Side-chain chemistry of a minibinder against a pentacotripeptide-repeat protein

This site posed a problem of mixed chemistry: its helices presented arginines and lysines right beside a greasy stretch of valines and phenylalanines, so a partner had to accommodate positive charge while covering nonpolar surface. The target was the pentacotripeptide-repeat region of a PRORP domain-containing protein from Pentapetalae, and the binder was a 63-residue helical miniprotein. All structures and changes in binding were computed, not measured.

Target sequence: MKSALMGSLKFQIPQLGFHKTLQKPHLPRSSVITCSLRGKPRPPLWRAKRLSTEAIQVIQSLKLARSSTPRLEEVFNSKLSRLLKTDLLDTLAVLQNQNELDLALKVFEFVRKEVWYKPDILLYHAMIQMVGRNKMVEMAEEFFGKLEKEEGLKPDTRAFTEMIGAYLQVGMIDKAMETYERMKASGCDPDKLTFRILIRNLEDAGKEELVDRIKKECGDYMDYPKKFLEEVERKKNVKRLVVDFF

Starting binder sequence: SPFASMPPKYQRLAEAVLAYLRSPGDWVVDDRFDDAVEQISDDEVEEFAREYLSIVKAAEAAQ

Modelled complex:
Amino acid sequence: MKSALMGSLKFQIPQLGFHKTLQKPHLPRSSVITCSLRGKPRPPLWRAKRLSTEAIQVIQSLKLARSSTPRLEEVFNSKLSRLLKTDLLDTLAVLQNQNELDLALKVFEFVRKEVWYKPDILLYHAMIQMVGRNKMVEMAEEFFGKLEKEEGLKPDTRAFTEMIGAYLQVGMIDKAMETYERMKASGCDPDKLTFRILIRNLEDAGKEELVDRIKKECGDYMDYPKKFLEEVERKKNVKRLVVDFF
Amino acid sequence: SPFASMPPKYQRLAEAVLAYLRSPGDWVVDDRFDDAVEQISDDEVEEFAREYLSIVKAAEAAQ
Repeated sequence: MKSALMGSLKFQIPQLGFHKTLQKPHLPRSSVITCSLRGKPRPPLWRAKRLSTEAIQVIQSLKLARSSTPRLEEVFNSKLSRLLKTDLLDTLAVLQNQNELDLALKVFEFVRKEVWYKPDILLYHAMIQMVGRNKMVEMAEEFFGKLEKEEGLKPDTRAFTEMIGAYLQVGMIDKAMETYERMKASGCDPDKLTFRILIRNLEDAGKEELVDRIKKECGDYMDYPKKFLEEVERKKNVKRLVVDFF
Repeated sequence: SPFASMPPKYQRLAEAVLAYLRSPGDWVVDDRFDDAVEQISDDEVEEFAREYLSIVKAAEAAQ
């Protein structure tokens, strides 16, 4: 596999005369993505949305071509360039859910160059989450930085929380805590998810002083902090009984 | 799904557990397990654990 430098791909973005349909919220990513992760279309009972034939074929073409830069460029120039907006976004979502890291990165850069593209914070959330879960912290930082530079967008609570998770997953506690402080300084309130991942991962890392601090601070952001902390502890105990025991 | 005989709230938890076991990194920011656990009581956790283990062992034995 070649470098993830998206600029090494040469492709043109033909103006397909798309209806200039306005950006719509993407399909719930977990529903579509979960169905595709098993490598086959699922029965209708389990699927949230059906992929178009064009999206399915492009995904297959990308996978067949991914080890050959000339062939991959050909797929981009001859097939991705002709996809409808919704099919292209569906292709990206499927690649993200399948953890097809290199292909998803290339398709995202292609999407950003489309004439209909308007910056969408949900796409940034998904990219940061994907690369963060793959322990690619520098790339997560790169996407966060791109989000910071997007006109009309700025990092929100979810973007900061995904970065915190990325740092925690690789044991960069100081960076995670710095990001938590930046979140608050930016006027983005930490939410229950933020506190849950901080408490869980700091406990796992044995950082008891930080855990105590976070537990104290969560009371500033919620009505029933004792109930919340009891639920965090309960979920930890359930995980121990069901996941870690087996 | 081998969990189809379970109540829907147990099915959601079982699927979340399986997803975690197959892709542990998804837990860092993924709240799927947390949402599933919120739907069951402490008494139901023990019942779930017994039913879950029985189903998984039966599925493994059938291979």

At the start, binder helices 1 and 3 lay against the target's hydrophobic stretch from V238 to F246. Binder D34 and E38 in helix 2 paired with target R196, R200 and K235, while binder D26 and D42 paired with target R133 and R234.

The first design carried Y20M and E60L and, compared with the start, produced tighter predicted binding. In helix 1, methionine kept the tyrosine's packing against target K239 and V243, while position 60 in helix 3 made no lasting contact in either form. The binder shifted, bringing its W27 against target R200. A flexible methionine may have allowed that settling, but neither substitution was tested alone. Both were carried forward as the running best.

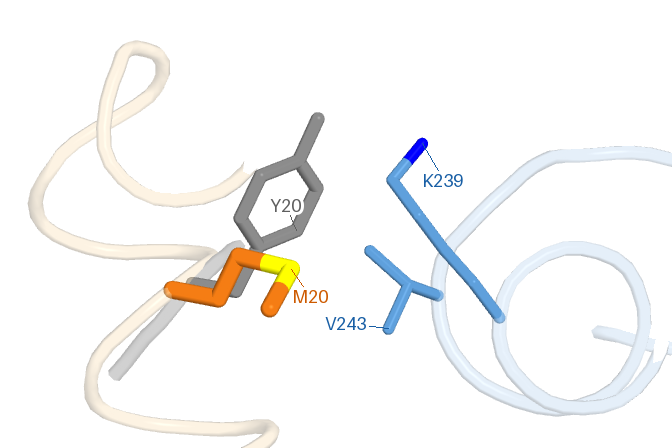
Y20M beside target K239 and V243, with the old side chain gray, the new one orange and target residues blue. Each close-up shows one of several predicted models, with close polar atoms joined by dashes; the description keeps to bonds found in a majority of the models.

Under the L21M and W27D variant, interaction with the target was predicted to be strongly disfavoured. Binder L21 had only grazed target V243, but W27 in helix 2 had lain against target R200 and K239, with a backbone hydrogen bond to R200. The variant could not be placed reliably. Losing the broad indole surface seemed the likelier cause, though the pair was not separated.

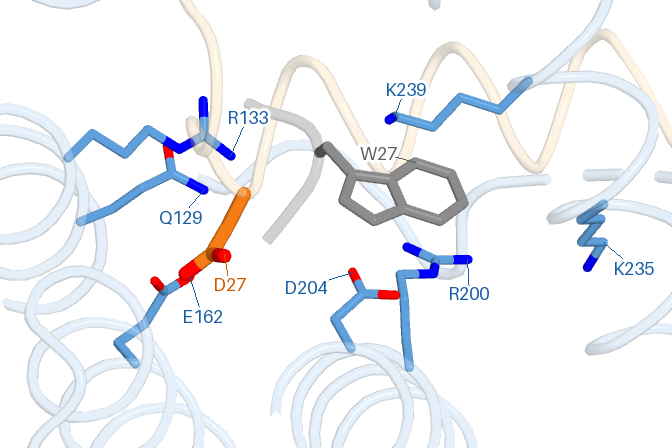
W27D, with target residues including R133, E162, R200 and K239.

The D35Y and V45E changes badly hurt modelled binding, leaving no dependable pose. Binder D35 had no steady partner, whereas V45 in helix 3 had rested on target V238. A carboxylate would be costly to bury against valine, although the new tyrosine could also have contributed.

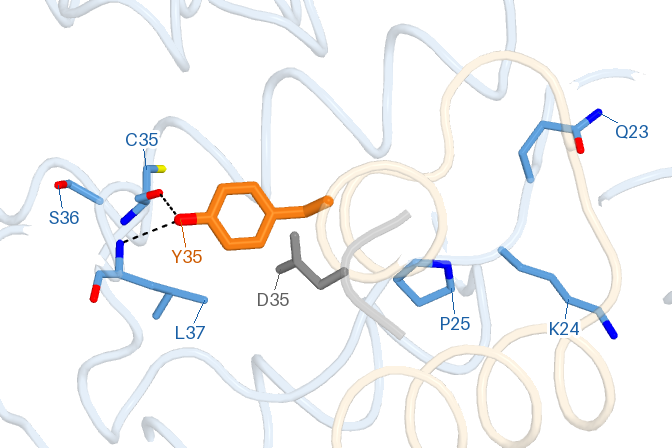
D35Y, with target residues including Q23, K24 and P25.

Were the binder to take on E38K and L53A, the expected result would be a large loss of binding. Binder E38 had packed against target K235 and formed a salt bridge with it, while L53 had no stable contact in the running best. No convincing complex emerged, plausibly because lysine turned an attraction into a repulsion, but a cost from trimming the leucine could not be excluded.

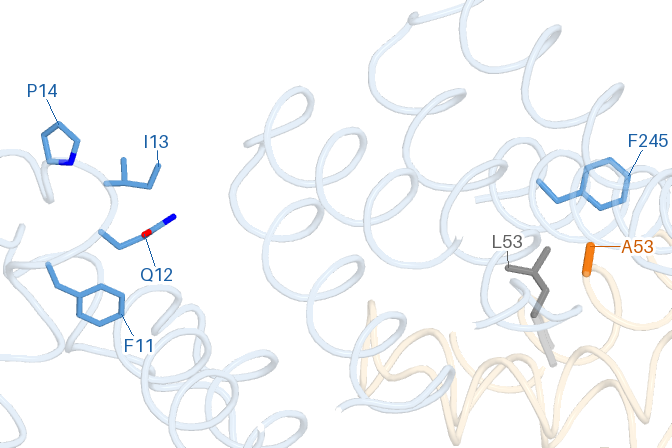
L53A, with target residues including F11, I13 and F245.

D34P, compared with the running best, produced far looser predicted binding. Binder D34 had formed salt bridges with target R196 and R200 and packed against R196 and K235, and the variant found no reliable position. Proline both removed the charge and risked distorting helix 2, so either effect could have been responsible.

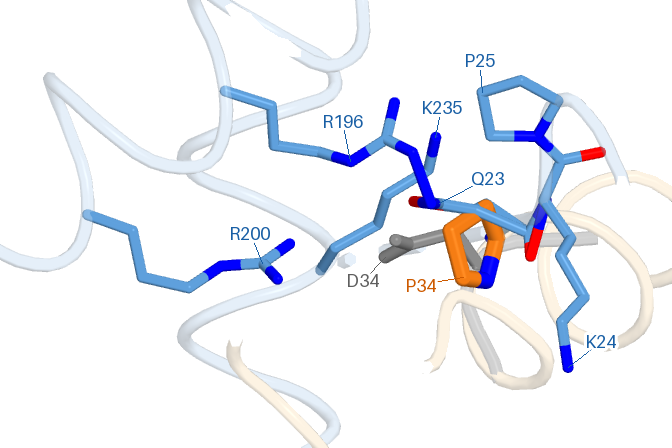
D34P, with target residues including R196, R200 and K235.

Under the D34I variant, the computed interaction was strongly disfavoured, again without a trustworthy pose. Isoleucine retained the backbone amide hydrogen that proline lacked, yet offered the arginines no counter-charge. This pointed to the missing carboxylate as the shared problem.

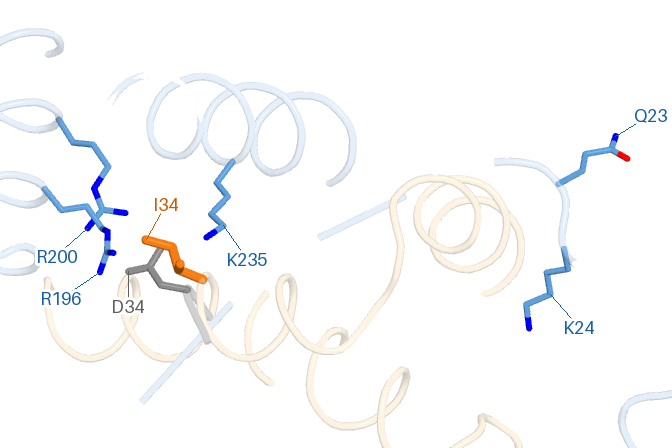
D34I, shown with target R196, R200 and K235.

The S23N and D31N changes greatly helped predicted binding, and both joined the running best. Binder loop position 23 had no steady contact before or after, and N31 gave up the aspartate's glancing touch on target R196. As the pose adjusted, binder W27 gained a hydrogen bond to target D204, and binder V28 left target G165 for L168, adding a backbone hydrogen bond to target N201. The benefit appeared indirect, since the substituted residues' own contacts did not explain it.

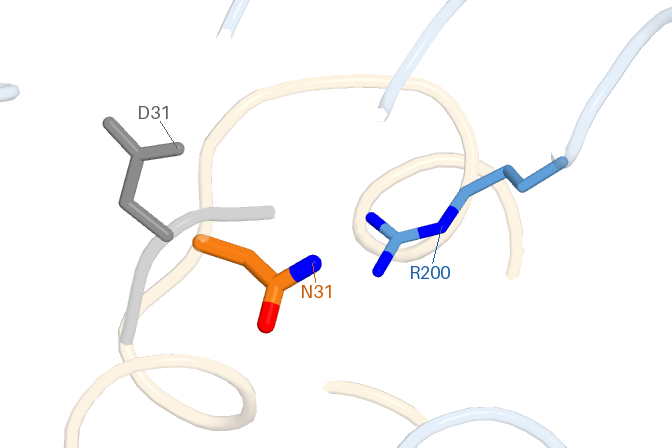
D31N, shown with target R200.

Were the binder to take on E46I and Y52Q, the expected result would be essentially no change in binding. In helix 3, I46 reached target F245 where glutamate had made no lasting contact, while Q52 lost the tyrosine's packing on target F246. The hydrophobic gain and loss may have cancelled, although the binder also sat differently. Neither substitution was kept.

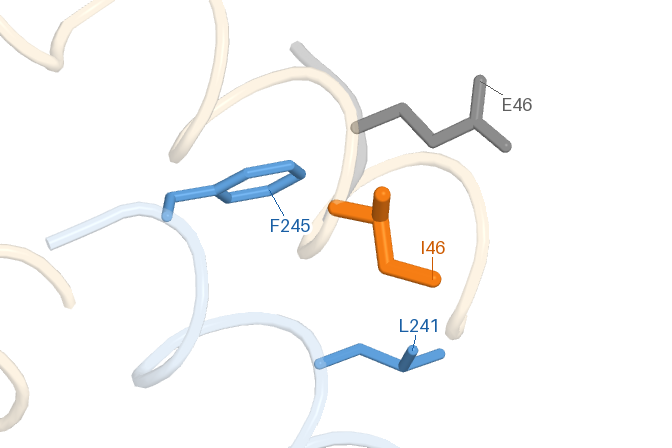
E46I, shown with target L241 and F245.

D30G and N31Q, set against the running best, produced tighter modelled binding and were carried forward. Binder D30 had touched target L193, paired with R196 and made a backbone hydrogen bond to R133. Glycine instead made a backbone hydrogen bond to target R200, and the longer Q31 took over the packing on L193. Binder D26 engaged target R133, while binder W27 left target R200 and D204 for Q129. The salt bridge at position 30 was apparently expendable within this rearrangement.

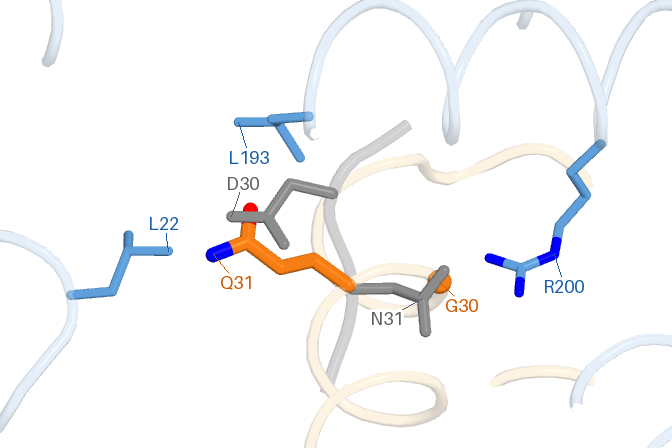
D30G and N31Q, shown with target L22, L193 and R200.

The V17A change helped predicted binding and entered the running best. Valine in helix 1 had touched target V242 and V243, whereas alanine kept only V242. The binder shifted, however, so that its L21 met target F246, its F33 met target V242 and its W27 met target E162. The smaller side chain probably let the surrounding surface fit more closely.

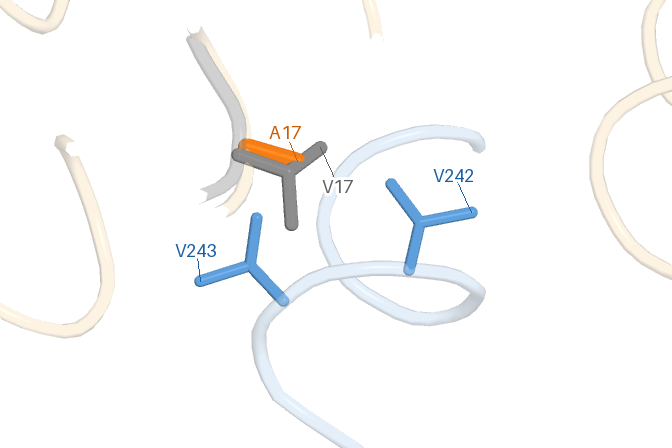
V17A, shown with target V242 and V243.

Were the binder to take on D26E, the computed result would be a large loss of binding. The loop residue kept its salt bridge to target R133 but no longer packed against it. Binder M20 lost target R200 and V243, and binder W27 lost target G132, while helix 3 picked up contacts with target V242 and F246. With charge unchanged, the extra methylene seemed enough to push the interface out of register.

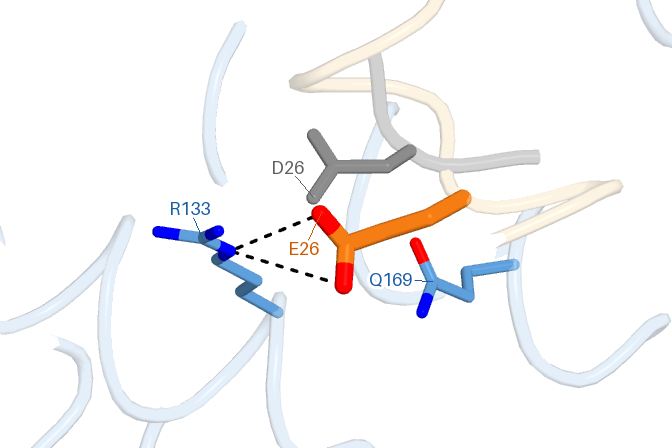
D26E, shown with target R133 and Q169.

Under the V28T and L60Y variant, interaction was predicted to be disfavoured. Threonine kept the valine's packing on target Q129 and R133 and added a hydrogen bond to R133, while tyrosine settled on target F246, which leucine had only brushed. These local gains may have been outweighed as the binder moved, its M20 trading target R200 and V243 for V242 and its W27 leaving target Q129.

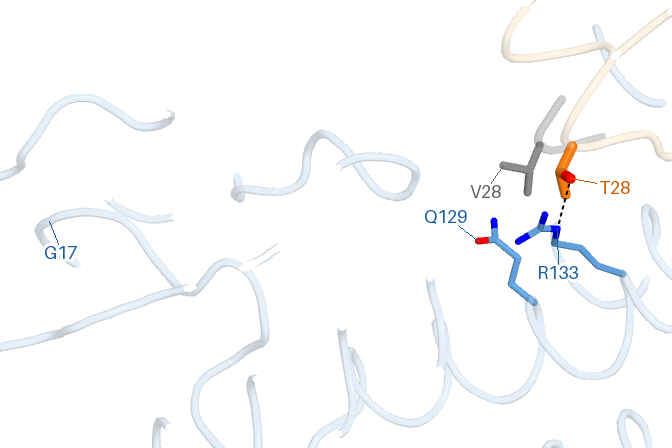
V28T, shown with target G17, Q129 and R133.

V28M, compared with the running best, produced far looser computed binding. Methionine still lay against target Q129 and R133, but binder M20 again lost target R200 and V243, and binder W27 lost Q129. The longer side chain probably displaced this end of helix 2, at a cost that new contacts with target V242 and F246 did not repay.

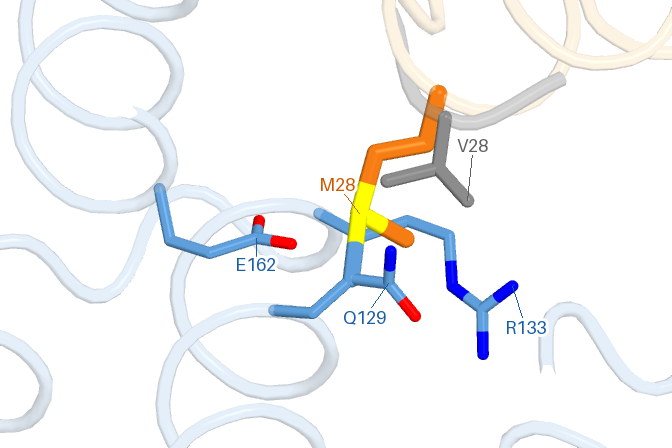
V28M, shown with target Q129, R133 and E162.

The A17V and L21H changes hurt predicted binding. The restored valine touched target F246 as well as V242, while histidine kept F246 but lost the leucine's contact with target V243. Binder M20 also slipped off target R200 and V243. This agreed with the earlier preference for alanine at position 17, and any added cost of a polar ring on this greasy surface could not be separated out.

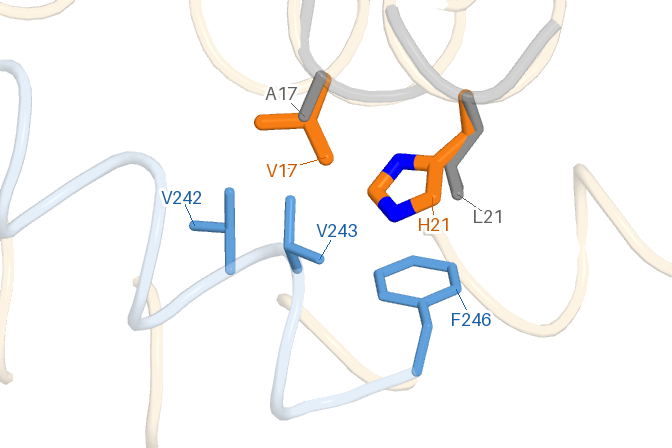
L21H and A17V, shown with target V242, V243 and F246.

Were the binder to take on V28L, the expected result would be a loss of binding. Leucine held target R133 but not Q129, and the neighbouring binder W27 came away from target G132, R133 and A166. Together with methionine and, less cleanly, threonine, this suggested that a compact, nonpolar valine best supported the seating of the tryptophan.

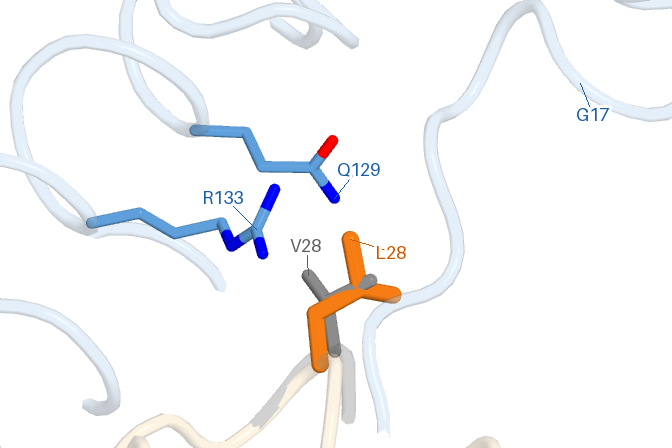
V28L, shown with target G17, Q129 and R133.

D34K, compared with the running best, produced far looser predicted binding, with no credible placement on the target. The aspartate had paired with target R200 and packed against K235, so lysine would have put positive charge among positive neighbours. Like proline and isoleucine, it lacked the carboxylate that this position appeared to need.

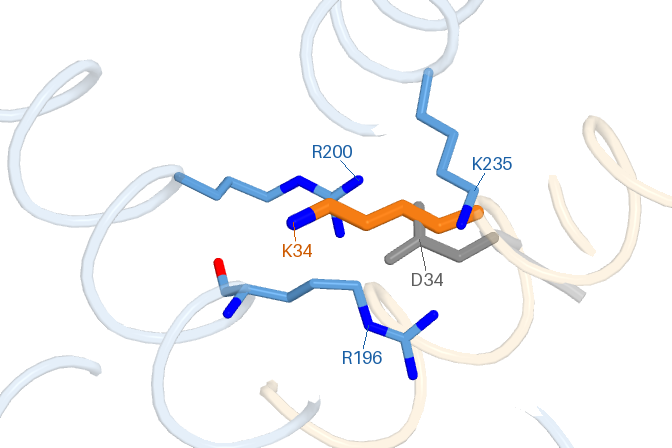
D34K, shown with target R196, R200 and K235.

The best design overall was the one completed by V17A, which also carried Y20M, S23N, D30G, D31Q (by way of asparagine) and E60L. Its predicted binding was far better than that of the start, and its interface was modelled with confidence.

Final binder sequence: SPFASMPPKYQRLAEAALAMLRNPGDWVVGQRFDDAVEQISDDEVEEFAREYLSIVKAALAAQ

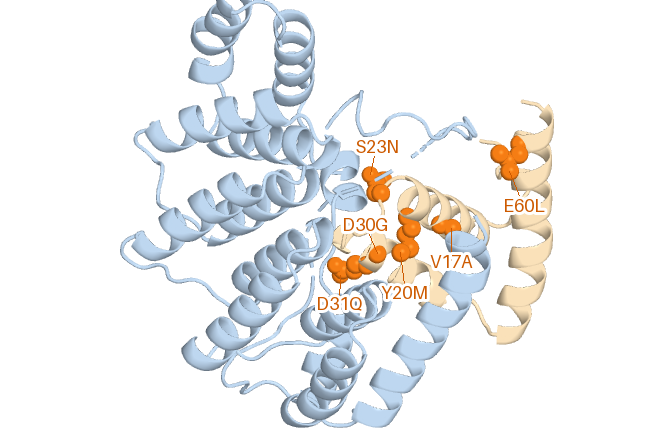
The whole final complex, with the target pale blue, the binder pale orange and side chains that differ from the start as orange spheres.

The predictions favoured precisely placed acids against the target's basic residues: binder D34 at target R200, E38 at target R196 and K235, and the short D26 at target R133. Binder D42 also paired with target R234, though it was never varied. Acid was not needed everywhere, since the best design had glycine and glutamine at positions 30 and 31. Nearby, the models favoured a large aromatic at binder position 27, lying among target Q129, G132, G165 and A166 and hydrogen-bonded to E162, with valine beside it at position 28.

Against the target's V238 to F246 stretch, the predictions favoured a close-fitting nonpolar face, with a small A17, a flexible M20 and aliphatic L21 and V45, backed by binder F33, F48, Y52 and L53. The evidence was cleanest at binder positions 17, 26, 28 and 34, which were each changed alone. It argued against enlarging 17, lengthening 26 or 28, or removing the acid at 34. The paired substitutions cautioned, less directly, against an acid at 27 or 45 and against reversing the charge at 38.